# Minibinder substitutions against a Deinococcus GCN5 N-acetyltransferase

The target is a GCN5 N-acetyltransferase from Deinococcus, possibly a single domain of the full protein. The site spans its N-terminal strand, a nearby helix and the loop leading into that helix.

Target sequence: MTTAFHVVPFSPEYDSSAFESLDQHLTAYLKEGRAQRDLSTGQAAVFLMVDEAERVQGYYTLSSASVPRKEAFSGTQARKFPYPQVAVTLLGRVAIHKDLRGQGIGTDLILHALRQAARAAETVASYAVILDAKKVTALYARLGFVPFKDQPLKLFLPIETIRQLP

Starting 90-residue minibinder: DDEYELLIELINPDTVKIRIRRGDGFRIVLMPTSEFEKRAKEAVREARSDEEKSKLKQILEFLEVERKNGSRPSLYFRPSDDNIVELPSN

The binder's third strand pairs with the target's backbone at Thr3 and Phe5. Its first two strands face the target's Gln103–Gly104 loop and the helix bearing Asp108, His112, Arg115 and Arg119.

All structures here are computed, so every effect on binding is a prediction, not a measurement. Each trial alters the working design, the best so far, and is compared with it. Substitutions always refer to the binder.

## Trial 1: K17N

Lys17, on the binder's second strand, forms a salt bridge with target Asp108 and hydrogen bonds to the backbone of Gln103 and Gly104. Asparagine here is predicted to diminish binding sharply, leaving no reliable placement for the binder. The shorter, neutral side chain probably cannot reach the loop and complement the acid as lysine does.

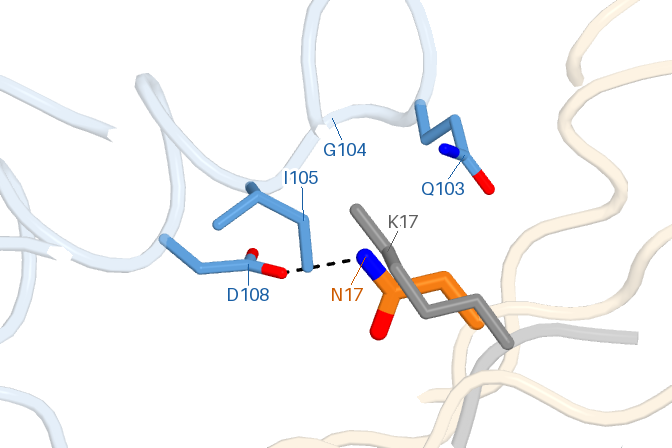
K17N near target Gln103, Gly104 and Asp108, with the old side chain gray, the new one orange and target residues blue. Throughout, dashed lines are the polar contacts of just the one model drawn; the text goes by what most predictions agree on, which may be fewer bonds.

## Trial 2: L10V

Leu10, on the binder's first strand, has no lasting contact with the target. Valine leaves predicted binding essentially unchanged and is not kept. It makes no steady contact either, consistent with a position outside the interface.

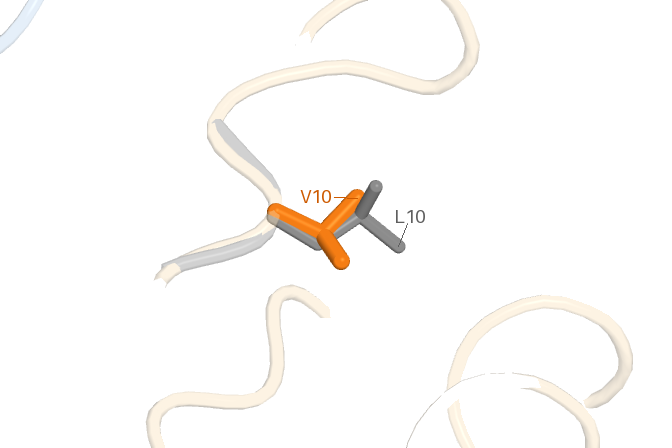
L10V, with no target residue near enough to draw.

## Trial 3: I11F/F26Y

Binder Ile11 rests against target Gln103, while Phe26, on the third strand, lies against Val7, Asp108 and His112. The pair comes out far behind in the prediction, with no dependable bound arrangement. A new ring at 11 could crowd the loop, or a hydroxyl at 26 could fit poorly against the helix; the trial cannot separate them.

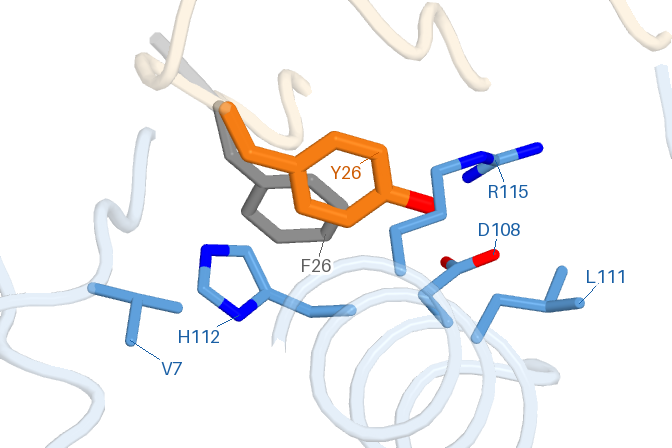
F26Y beside target Val7, Asp108 and His112.

## Trial 4: K17N/Y76D

This variant replaces binder Lys17, the partner of target Asp108 and the loop backbone, along with Tyr76, which grazes Pro166 from the fourth strand. It is computed to be strongly unfavorable, and its docking is uncertain. K17N does as much alone, so Y76D offers no evident rescue and its own effect is unknown.

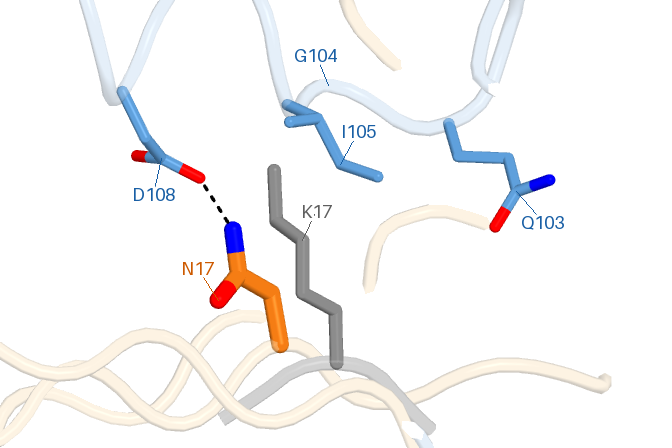
K17N with target Gln103, Gly104, Ile105 and Asp108.

## Trial 5: I28E/P32R/N90D

Binder Ile28 pairs its backbone with target Phe5 and presses its side chain against Phe5 and Asp108. Pro32 meets Met1 and Thr2, and terminal Asn90 just brushes Arg142. Together the substitutions are predicted to diminish binding greatly, and no trustworthy complex emerges. Glutamate at 28 is a plausible cause, putting negative charge beside an aromatic ring and another acid, but it is not tested alone.

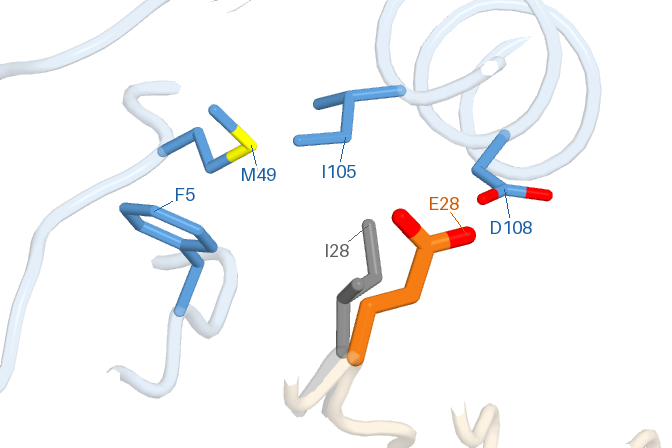
I28E overlaid on the working design's pose, near target Phe5, Ile105 and Asp108.

## Trial 6: D24E/L30Y

Asp24, in a binder loop, forms a salt bridge with target Arg119. Leu30 hydrogen bonds backbone to backbone with Thr3 and nestles against Phe5 and Ile105. The variant falls far behind in the prediction and lacks a well-defined position on the target. Tyrosine may be too bulky for the space leucine fills, although the longer acid at 24 could also contribute.

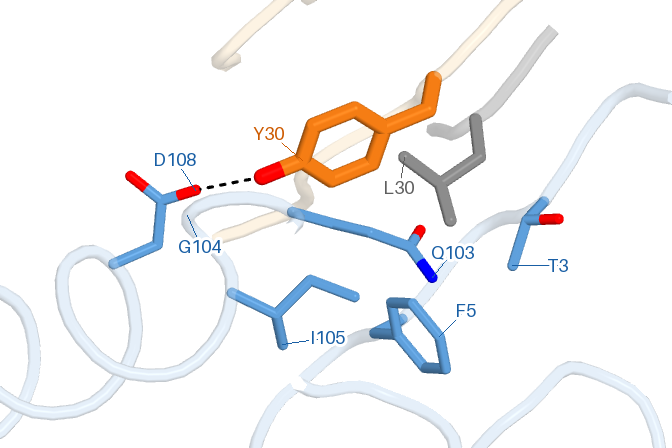
L30Y among target Thr3, Phe5 and Ile105.

## Trial 7: F26Y/I28E/E35K

Binder Phe26 and Ile28 together cover target Val7, Phe5, Asp108 and His112, while Glu35, in the first helix, skims Thr2. The combination is computed to be highly unfavorable, with the binding geometry unresolved. F26Y and I28E each recur from an earlier poor variant, which casts suspicion on added polarity along this strand without isolating either. The starting sequence remains the working design.

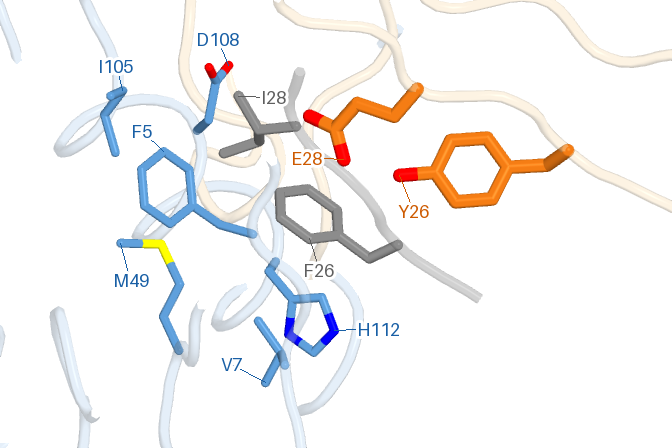
I28E and F26Y overlaid on the working design's pose, near target Phe5, Val7, Asp108 and His112.

## Trial 8: R21V/P32F/P79L

Arg21, on the binder's second strand, lies against target Arg115, bringing two positive charges together. Pro32 contacts Met1 and Thr2, and Pro79, on the fourth strand, has no steady target partner. This set is predicted to boost binding and becomes the working design.

Val21 only grazes Arg115, Phe32 rests on Met1, and Leu79 stays clear of the target. Elsewhere, binder Glu5 gains a salt bridge with Arg115 and binder Arg72 a hydrogen bond to the Gly102 backbone, while Leu30 loses contact with Ile105. Exchanging repulsion for attraction at Arg115 is a likely explanation, though the credit belongs to the three substitutions jointly.

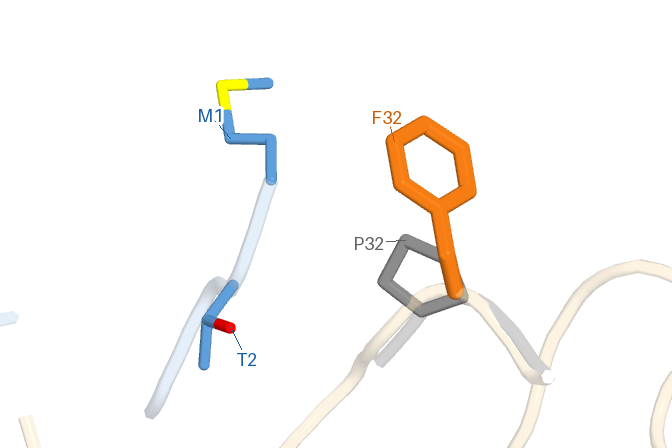
P32F beside target Met1 and Thr2.

## Trial 9: E5R

Glu5, on the binder's first strand, now pairs with target Arg115. Arginine in its place comes out behind in the prediction and is dropped. It sets a like charge near Arg115, and the bond from binder Arg72 to Gly102 disappears too. The result suggests that this part of the helix prefers an acidic neighbor.

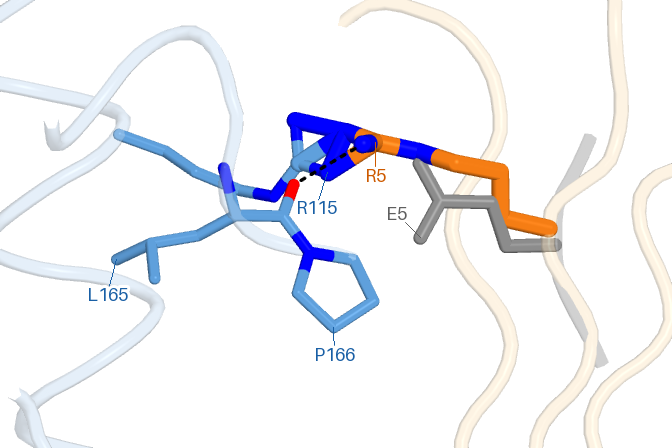
E5R near target Arg115, Leu165 and Pro166.

## Trial 10: M31I

Met31, on the binder's third strand, touches target Met1 and Thr2 only lightly in the working design. Isoleucine is computed to be unfavorable, so methionine stays. The same faint contacts persist and do not explain the loss.

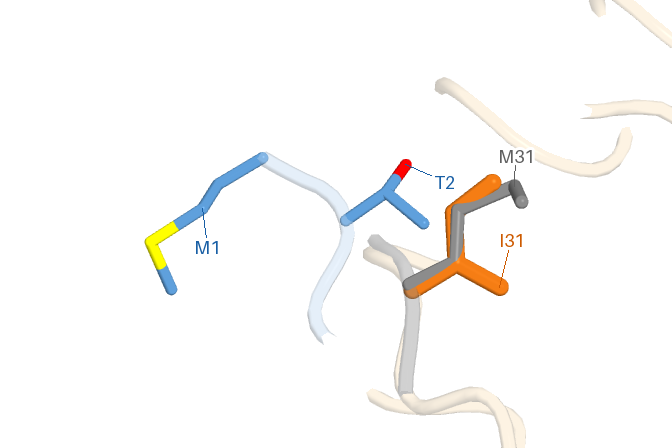
M31I next to target Met1 and Thr2.

## Trial 11: R39M

Arg39, in the binder's first helix, makes glancing contact with target Thr2. With methionine, predicted binding is about level, and the substitution is not adopted. Met39 has no steady target contact, while binder Pro88 settles against Thr2. This edge of the interface appears tolerant.

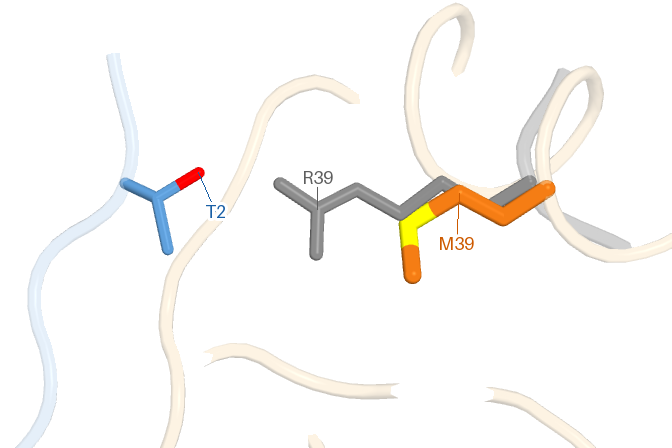
R39M near target Thr2.

## Trial 12: E5R/R72V

Binder Glu5 bridges to target Arg115, and Arg72 reaches from a loop to the Gly102 backbone. Replacing both is predicted to diminish binding severely. Arg5 now merely brushes Pro166, and Val72 makes no lasting contact. The drop exceeds that of E5R alone, suggesting an added cost from R72V. Since E5R alone already loses the Gly102 bond, that bond cannot readily account for the difference.

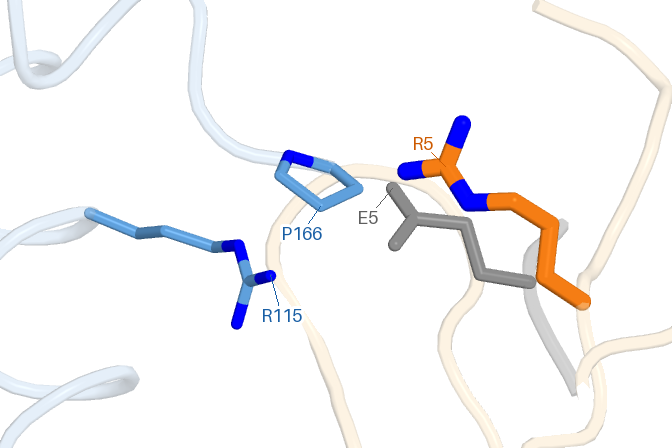
E5R with target Arg115 and Pro166.

## Trial 13: E5W/L30Q/R39L

Three binder residues change: Glu5, paired with target Arg115; Leu30, which bonds to the Thr3 backbone and leans on Phe5; and Arg39, at the fringe near Thr2. The variant comes out well behind in the prediction and cannot be placed with confidence. Losing the salt bridge and putting a polar amide beside Phe5 could both matter, but their shares are unknown.

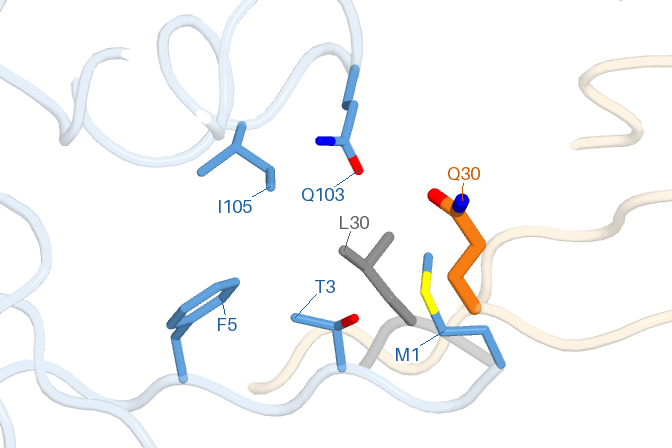
L30Q near target Thr3, Phe5 and Ile105.

## Trial 14: F26S

The ring of binder Phe26 spans target Val7, Asp108 and His112. Serine is computed to be very unfavorable, yielding no convincing bound structure. Such a small, polar side chain probably leaves the surface between the target's strand and helix uncovered.

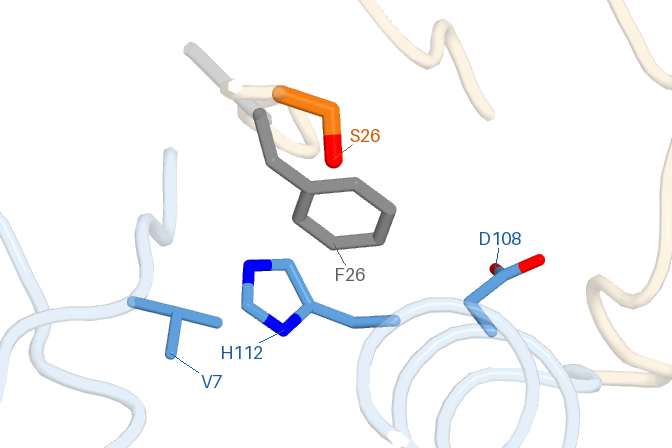
F26S overlaid on the working design's pose, beside target Val7, Asp108 and His112.

## Trial 15: F26T

Threonine next replaces binder Phe26 against target Val7, Asp108 and His112. It is predicted to diminish binding by a wide margin. Thr26 makes only slight contact with Phe5, His6, Val7, His112 and Arg115, and binder Asp24 loses its salt bridge to Arg119. Like serine, threonine seems too short and polar to fill the space.

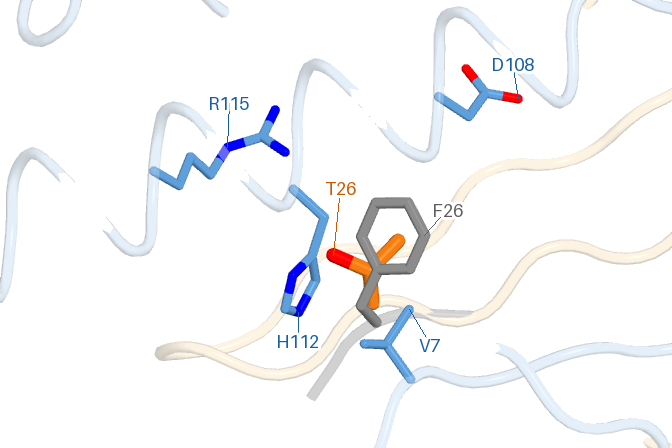
F26T among target Val7, Asp108, His112 and Arg115.

## Trial 16: F26M

Here methionine replaces binder Phe26 at its contact with target Val7, Asp108 and His112. It comes out ahead in the prediction and is carried forward.

Met26 lies against Asp108 and His112 but gives up Val7. Binder Asp24 gains a hydrogen bond to His112 involving backbone, while losing its Arg119 salt bridge. That bridge also goes with threonine, so its loss does not decide the outcome. The series suggests that position 26 needs nonpolar bulk and reach but no ring, and a flexible chain may fit the helix more comfortably.

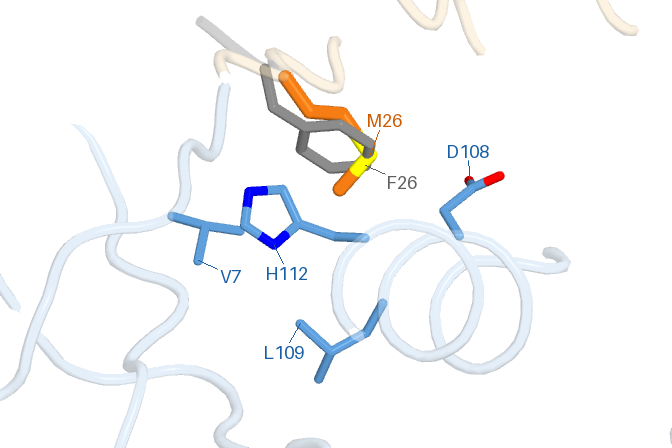
F26M beside target Val7, Asp108, Leu109 and His112.

## Trial 17: S34D/D82K

Ser34 sits in the binder's first helix and Asp82 in its third, neither in steady contact with the target. The pair is predicted to boost binding and joins the working design. Neither new residue engages the target, and binder Leu30 loses its side-chain contact with Phe5, so the contacts do not explain the gain. An effect on the binder's own fold is possible.

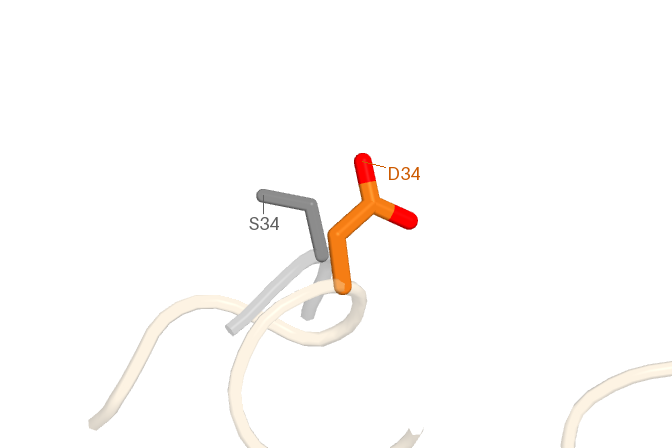
S34D, with no target residue within drawing range.

## The resulting design

The best design overall carries R21V/F26M/P32F/S34D/P79L/D82K. It comes out far ahead of the start in the prediction, with a confidently modeled interface in which binder Asp24 again bridges to target Arg119.

Final sequence: DDEYELLIELINPDTVKIRIVRGDGMRIVLMFTDEFEKRAKEAVREARSDEEKSKLKQILEFLEVERKNGSRPSLYFRLSDKNIVELPSN

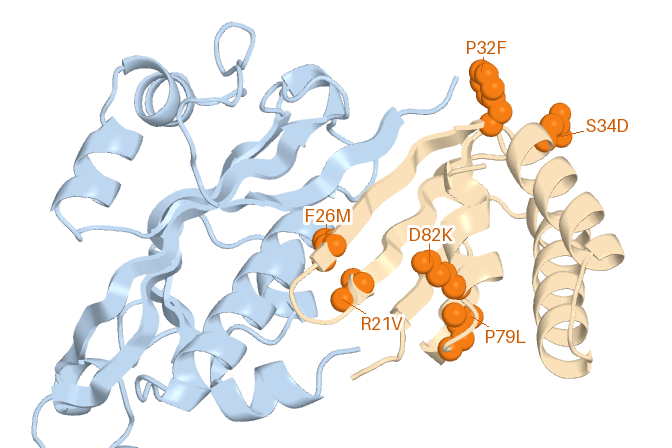
The whole final complex, with the target pale blue, the binder pale orange and side chains that differ from the start as orange spheres.

## What the target wants from a binder

The predictions favor a strand that pairs with target Thr3 and Phe5 through binder positions 30 and 28, with nonpolar side chains at 26, 28 and 30. Evidence is clearest at 26, where methionine leads phenylalanine and the small, polar serine and threonine fall far behind. Glutamate at 28 and tyrosine or glutamine at 30 appear only in poorly faring combinations, so they warrant caution.

Around the helix, the predictions favor complementary charge. Binder Lys17 and Arg19 pair with target Asp108, and Lys17 also holds the loop backbone, a role asparagine does not appear to fill. Acids at binder positions 5 and 24 meet target Arg115 and Arg119. Positive charge near Arg115 is best avoided at 5, and probably at 21.

At the margins, the final model has binder Ile11 against target Gln103, Arg27 paired with Glu52, Arg72 bonded to Gly102, and Met31 and Phe32 covering the N-terminus. The predictions favor keeping Met31 over isoleucine and, less directly, Arg72 over valine, while the substitutions tried singly at 10 and 39 make little difference.